A minibinder against a hemerythrin family protein

A tyrosine stands out on the helical surface of this target, a hemerythrin family protein from a Rhodospirillales bacterium. Aliphatic side chains run alongside it, and arginines and acidic residues border the site. All structures and outcomes described here were computed, and none was measured in an assay.

The target sequence: MPLTLWTDKYEVGVESLDADHIIIFSLINYIDEAIRLDASQKTIHRMLRVLILLAVEHFQREEILMNKNAYPDTKAHTAEHHKIVKKLQSLIEAYEKSPTANVSGEIINVLAAWMNGHVMETDMRYRPFLTGQEASPRDAASEQPQAEPEQPVGSGP

The starting binder, of 66 residues: MSKIELIKEMEKIMKRLLERLPPEQAEAAAEALFRAVAGESNDPEEVEAFKELFEKYVKKIKERQQ

Backbone model:
Amino acid sequence: MPLTLWTDKYEVGVESLDADHIIIFSLINYIDEAIRLDASQKTIHRMLRVLILLAVEHFQREEILMNKNAYPDTKAHTAEHHKIVKKLQSLIEAYEKSPTANVSGEIINVLAAWMNGHVMETDMRYRPFLTGQEASPRDAASEQPQAEPEQPVGSGP
Amino acid sequence: MSKIELIKEMEKIMKRLLERLPPEQAEAAAEALFRAVAGESNDPEEVEAFKELFEKYVKKIKERQQ
């Protein structure tokens, strides 16, 4: 029945991020149910704006924490966030021009599928870096990242 | 869907947060939700109802910490 329901299997182990995921999953389900129950598009539009705002704030929080903890795949992870935000912005613009249940339903289905895959696959990869000490590199912030050895990567071409 | 049903859903989310998270994180998350929902409302009565809901749950959070 619900598109996605947060359960303990989604726990990434960073409390602020788990809180964000709980809220986002809950709002996705609420909006999906509101669409199925034929709620007004004005109400649905407002809740979509709330959902998108909270998702963007969540992505920013995640990105800050990944950078702070020197997670090696921060750049690729951030690119996934950028892509979904651009997609959602396009869908919201289309919705504002034609605020129908079909368009709002597409937005929710896209975000639900994306969140399920992203949390379970991509977010889980940062767990050792964001929850443990092993990724706390000391950032020894006074030190700049080590350059690779001075040997060239490829000697050929 | 009416403003009563939205308030009930927000209450449900806040209860879920309190059930799953340490009190400080549950409060911070509930505050973010309240600000986002209230910020999208043009109805002062609705904003007040959300404020009352949030304040009620802050009290519950503090009571659980005891």
């Amino acid at each position: 029945m619900p598109l996605t329901l947060w359960t303990d299997k989604y726990e990434v182990g960073v409390e602020s991020l788990d809180a964000d995921h709980i809220i986002i999953f809950s709002l996705i389900n609420y909006i999906d149910e509101a669409i199925r129950l034929d709620a007004s598009q004005k109400t649905i539009h407002r809740m979509l704006r709330v959902l998108i705002l909270l998702a963007v704030e969540h992505f920013q929080r995640e990105e800050i924490l990944m950078n702070k903890n020197a997670y090696p795949d921060t750049k690729a992870h951030t690119a996934e966030h950028h892509k979904i935000v651009k997609k959602l912005q396009s869908l919201i613009e289309a919705y504002e021009k034609s605020p129908t249940a079909n368009v709002s339903g597409e937005i929710i289905n896209v975000l639900a599928a994306w969140m399920n895959g992203h949390v379970m696959e991509t977010d889980m990869r940062y767990r050792p870096f964001l929850t443990g000490q092993e990724a706390s590199p000391r950032d020894a912030a006074s030190e700049q990242p080590q350059a690779e050895p001075e040997q060239p990567v490829g000697s050929g071409p | 869907m009416s403003k009563i049903e939205l308030i009930k859903e927000m209450e449900k989310i806040m209860k879920r947060l309190l059930e799953r998270l340490p009190p400080e994180q549950a409060e911070a998350a509930a505050e973010a939700l309240f600000r986002a929902v209230a910020g999208e409302s043009n109805d002062p009565e609705e904003v007040e109802a959300f404020k009352e809901l949030f304040e009620k749950y802050v009290k519950k959070i503090k009571e659980r910490q005891q």

In the starting model, the binder's first helix laid L6 and E9 against target Y30, and I13 and L17 against target I23. Its second helix reached target V50 and L54, while binder E40 and E46 formed salt bridges with target R49 and R46, respectively. Each variant was compared with the reference, meaning the best design up to that point.

The first variant, E5R/M10K/Q25R/L33K, was predicted to weaken binding greatly, and no reliable pose emerged. Binder L33, on the second helix, had rested on target I23, and Q25 on target E15, while E5 and M10 made little or no contact. Putting a charged lysine against an isoleucine was a plausible cost, though all four changes added positive charge and their effects could not be separated.

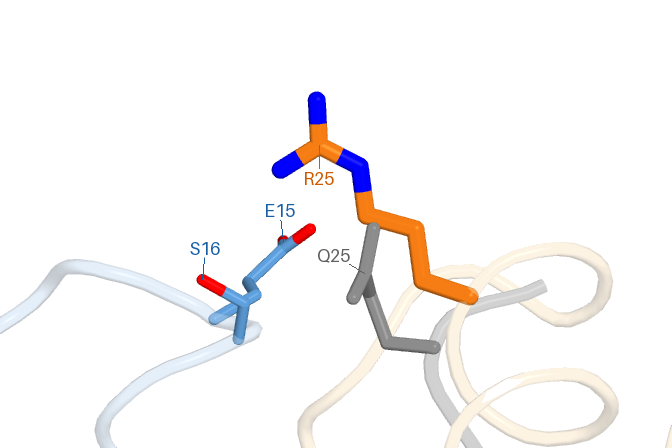
Q25R near target E15 and S16, with the variant laid onto the earlier pose and, as in all close-ups, the old side chain gray, the new one orange and target residues blue. These views use one predicted model apiece and draw its polar contacts as dashes; the text follows the consensus of the predictions, so the two can differ.

L17A/E40V/E46A was computed to be highly unfavorable, again without a dependable pose. Binder L17 had filled a patch formed by target A19, I22 and I23, which alanine is too short to cover. The other changes removed the carboxylates paired with target R49 and R46, so the variant probably gave up both nonpolar packing and charge pairing.

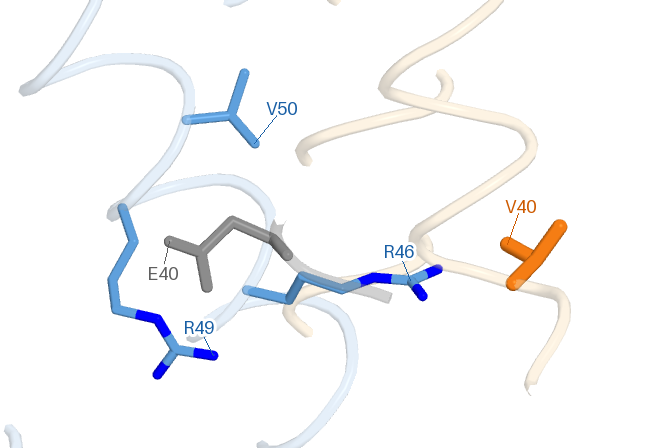
E40V beside target R46, R49 and V50, with the variant laid onto the earlier pose.

With L6I/P22E/V37M/E46Q, the prediction was a severely destabilized complex whose arrangement was uncertain. Binder L6 had touched target Y30 and M47, and V37 had touched target V50, so both changes reshaped existing hydrophobic contacts. P22E put an acid in the binder loop beside the target's acidic E15, and E46Q neutralized a partner of target R46. Any of these could have contributed.

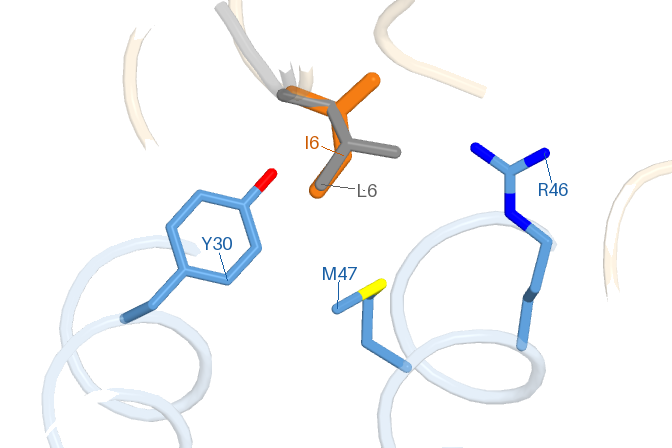
L6I near target Y30, R46 and M47, with the variant laid onto the earlier pose.

E9D/R16K/E46Q was predicted to be strongly deleterious, and the binder could not be placed reliably. The changes were chemically mild, but aspartate has less reach than the glutamate that lay on target Y30, and lysine lacks the guanidinium group of R16, which had hydrogen-bonded to target S26. The salt bridge from binder E46 was also forfeited again.

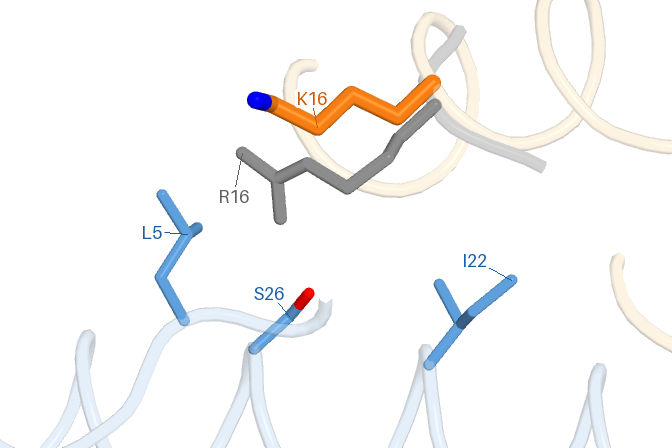
R16K near target L5, I22 and S26, with the variant laid onto the earlier pose.

A large loss of binding was also predicted for L6R/L17I/E40D, which gave no trustworthy pose. Arginine brought a charge to the contact with target Y30 and M47, and isoleucine altered the shape presented to target I23. Aspartate kept the charge of binder E40 but shortened a side chain that had lain along target R46, R49 and V50, so length may have mattered as well.

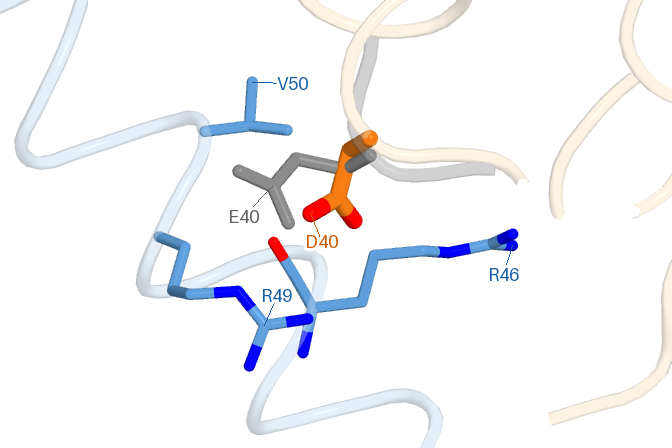
E40D beside target R46, R49 and V50, with the variant laid onto the earlier pose.

P22R/A29L/A32W came out as very unfavorable in the calculation, with no settled pose. On the binder's second helix, A29 had only grazed target A19 and I23, and A32 target L54. Larger side chains can fill such gaps, but these may have lacked room. Replacing the loop proline next to target E15 could also have loosened the turn between the helices.

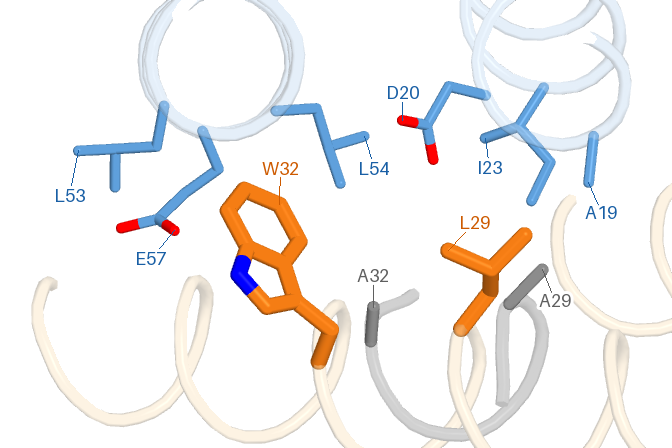
A32W and A29L near target A19, D20, I23, L53, L54 and E57.

E9Y/L17I/R20E/F54M was predicted to destabilize the complex substantially, and the pose shifted. The new tyrosine kept the contact with target Y30 and reached A34 and M47 as well. Farther along the helix, however, binder I17 retained only target I23, and E20 merely brushed target I22, where R20 had packed on target W6 and I22 and paired with target D8. Binder position 54 stayed clear of the target. The losses may have outweighed the tyrosine's added packing.

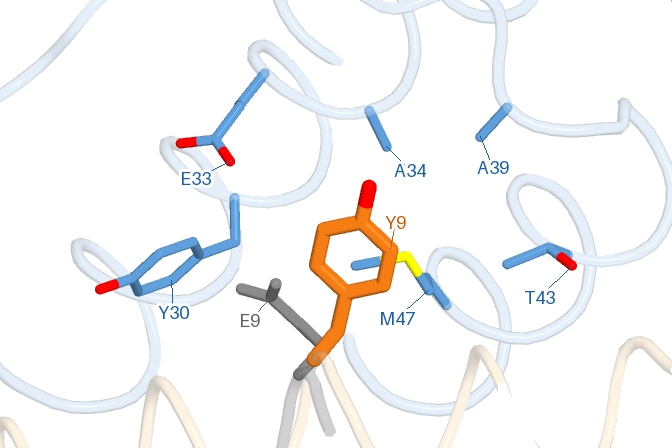
E9Y among target Y30, E33, A34, A39, T43 and M47, with the old binder laid onto the new pose.

For M1L/E9S/E40L, computed binding was much weaker and the placement unreliable. The binder's terminal methionine had touched target Y30, A34 and A39, and serine offered less surface to Y30 than E9 had. Leucine at binder position 40 could in principle still cover target V50, but it could not form the salt bridge to R49.

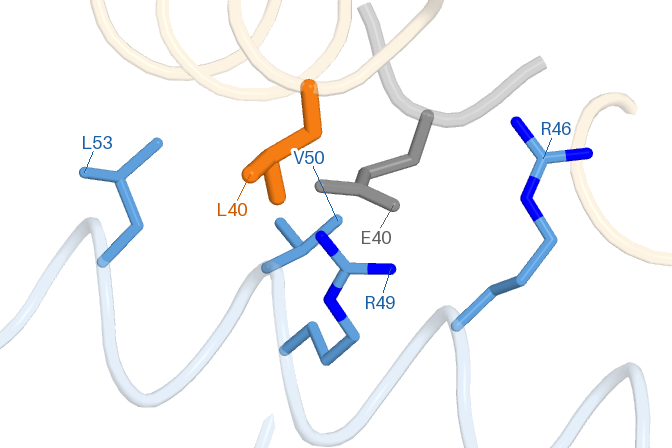
E40L near target R46, R49, V50 and L53.

E24K/Q25I/G39K/K60L was predicted to strengthen binding and became the reference. Only position 25 was in steady contact with the target, and isoleucine packed against target E15 as glutamine had, so the contacts did not explain the gain. Replacing a helical glycine may have steadied the binder, and removing binder E24 may have suited the acidic target surface nearby, but neither change was tested alone.

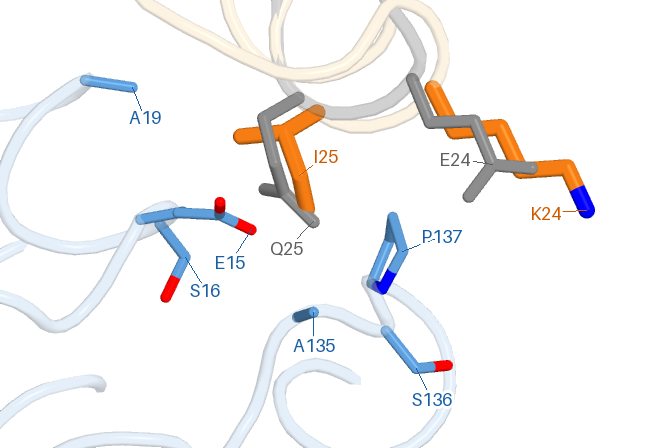
Q25I and E24K with target E15, S16, A19, A135, S136 and P137.

On this new background, L17I/A29F/E40T was computed to be markedly unfavorable, and the binder adopted a different pose. Its I17 left the patch around target I23 for Y30, while F29 settled on target I23 and L27. Binder T40 hydrogen-bonded to target R46 and touched L53, but the salt bridge to R49 was gone. The bulky phenylalanine may have helped force a rearrangement that the new contacts did not repay.

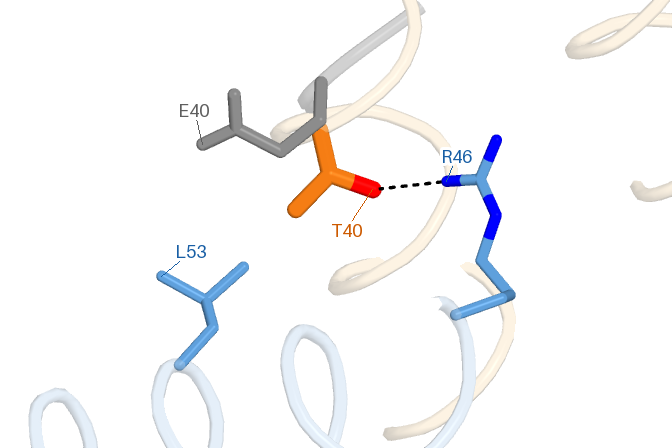
E40T with target R46 and L53, the old binder being laid onto the new pose.

K24E/I25Q/R64Q/Q65N was predicted to weaken binding sharply. It reversed two of the adopted changes and altered two residues near the binder's C terminus, away from the target. Q25 still touched target E15, but binder I13 lost its packing on target I23, and binder E40 its packing on target R46. This was consistent with a benefit from K24 or I25, although the terminal changes left that open.

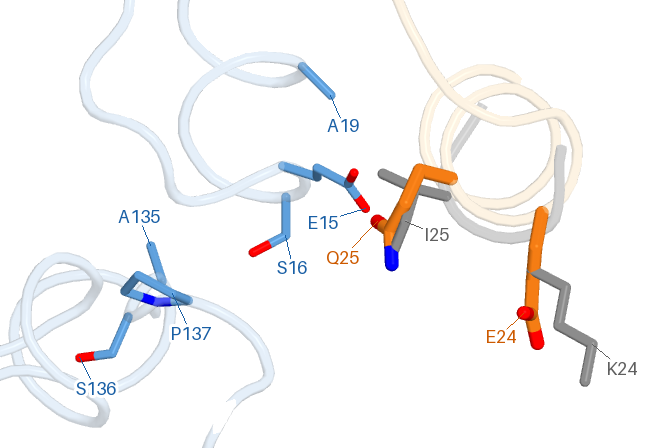
I25Q and K24E with target E15, S16, A19, A135, S136 and P137.

The calculation found L6S/R16H/L17D/E40V highly deleterious, with a shifted pose. Binder S6 traded packing on target Y30 and M47 for a hydrogen bond to R46, and D17 traded the patch around target I23 for a hydrogen bond to S26. Binder H16 lost touch with the target, while V40 still met target R49 and V50 but without a salt bridge. The new polar contacts were apparently poor substitutes for hydrophobic packing and charge pairing.

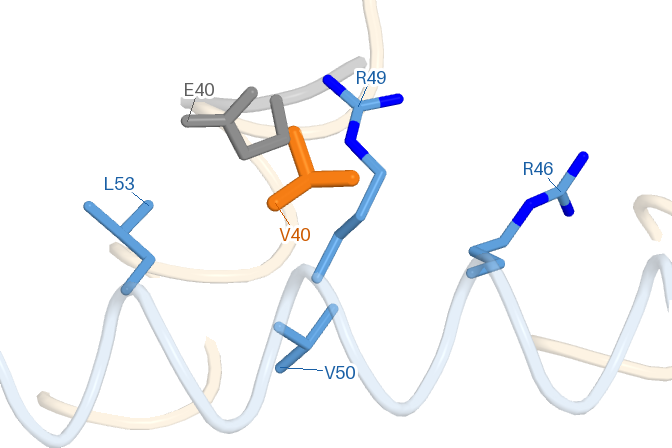
E40V near target R46, R49, V50 and L53, with the old binder laid onto the new pose.

E9H/A32V/E40D/E46S was predicted to destabilize the complex greatly and yielded no credible pose. Histidine replaced the glutamate on target Y30, and valine, a poorer helix former than alanine, added bulk near target L54. Shortening binder E40 while removing the charge of E46 probably compromised the pairing with target R49 and R46 together.

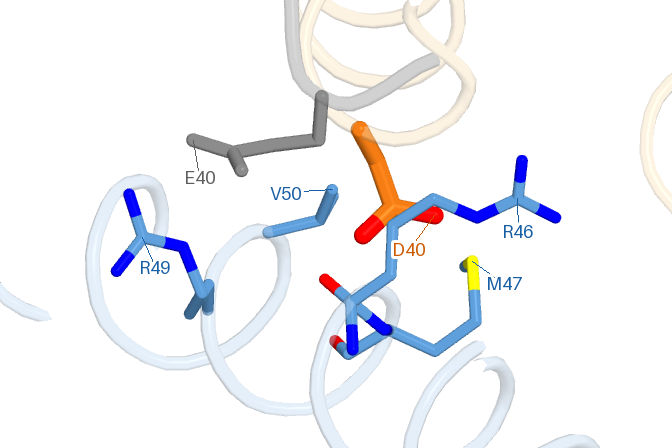
E40D near target R46, M47, R49 and V50, with the variant laid onto the earlier pose.

I13Y/A29W/A36G/S41D was likewise computed to be very unfavorable, with the pose unresolved. Binder I13 and A29 both lay near target I23, and two large rings may have crowded that spot. Glycine removed the methyl group resting on target L54 and could have loosened the second helix. The aspartate, in a binder loop that had only skimmed target R46, did not rescue the combination.

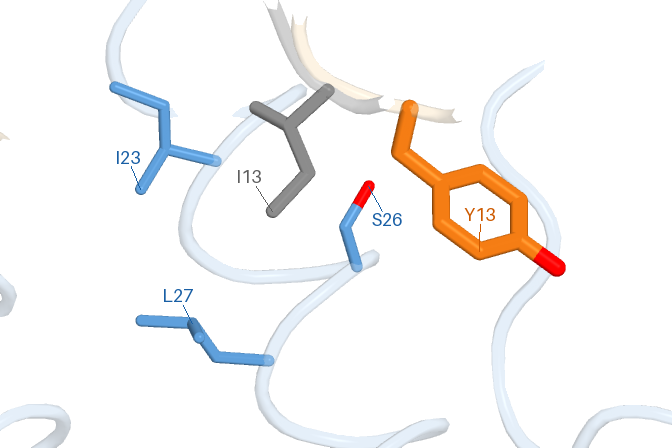
I13Y near target I23, S26 and L27, with the variant laid onto the earlier pose.

L6F/E9Y/A28L was predicted to be beneficial and became the reference. The pose shifted, and both aromatic residues left target Y30, with F6 packing on target R46, M47 and V50, and Y9 on target A34, A39, T43 and M47. Binder L28 gained a contact with target E15. Binder S2 and E5 made new hydrogen bonds to target T43 and S40, respectively, although I13 and R16 gave up their earlier packing. The rings seemed well suited to the nonpolar surface around target M47. Since E9Y had also appeared in an unfavorable variant, the credit belonged to the combination.

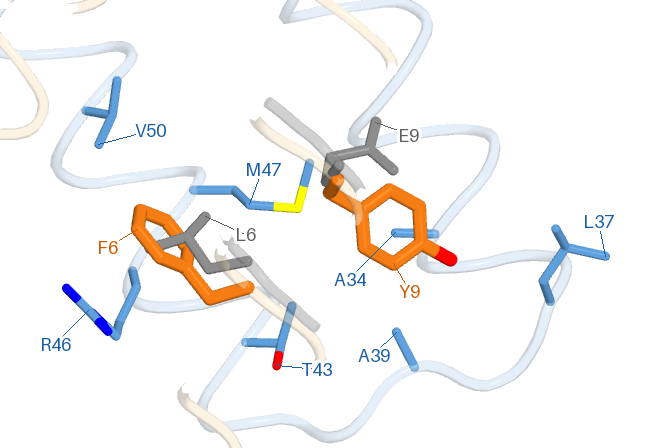
E9Y and L6F among target A34, L37, A39, T43, R46, M47 and V50, with the old binder laid onto the new pose.

E5D/R16V/R35S was predicted to weaken binding. Binder E5 had hydrogen-bonded to target S40 and T43, whereas the shorter aspartate scarcely reached T43. Binder S35 lost the arginine's salt bridge to target E57, though it also removed a positive charge close to target R61. V16 gained packing on target Y30, but binder E40 lost its hold on target R46. The lost polar contacts probably outweighed the gains.

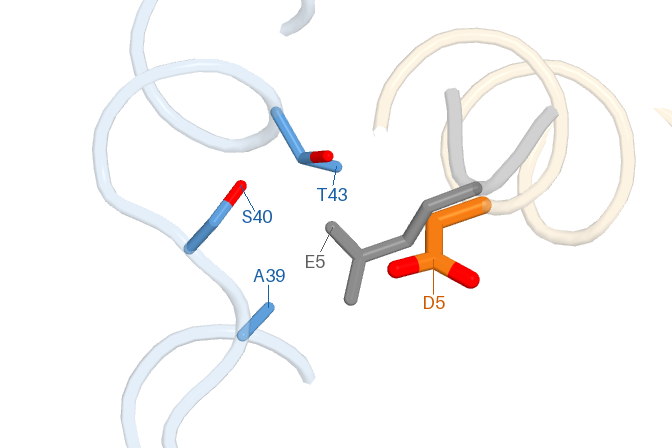
E5D beside target A39, S40 and T43.

The best design overall therefore combined E24K/Q25I/G39K/K60L with L6F/E9Y/A28L. It was predicted to bind far more strongly than the starting design, with a confidently modelled interface.

Its sequence: MSKIEFIKYMEKIMKRLLERLPPKIAELAAEALFRAVAKESNDPEEVEAFKELFEKYVKLIKERQQ

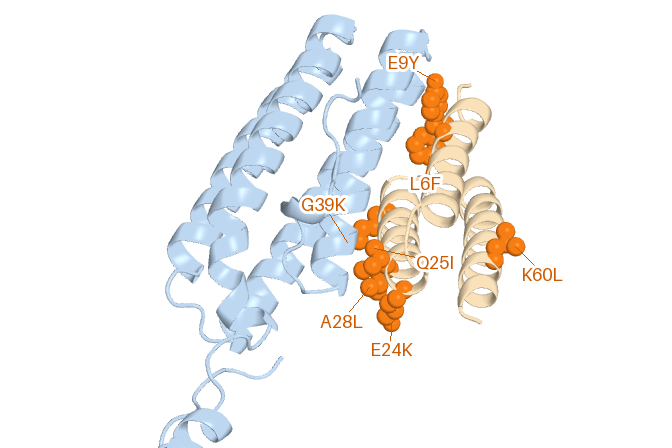
The final complex, with the target pale blue, the binder pale orange and the side chains that differ from the start as orange spheres.

For this target, the predictions favored aromatic residues at binder positions 6 and 9 around target M47, with a glutamate at position 5 long enough to reach target S40 and T43. In that pose, binder K12 and I13 covered target Y30, and K12 paired with target E33. Aliphatic side chains carried the rest of the packing, with binder L17 and L33 on target I23, I25 and L28 by target E15, and A36 and V37 on target L54 and V50. The favored charges were glutamates at binder positions 40 and 46 facing the target's R46 and R49, and an arginine at 35 facing target E57.

The predictions argued against shortening or neutralizing those glutamates, replacing L17, putting polar residues at positions 6 or 33, and adding bulk at 13, 29 or 32. Because every variant carried several changes, these preferences were inferred from combinations and were not established for any single position.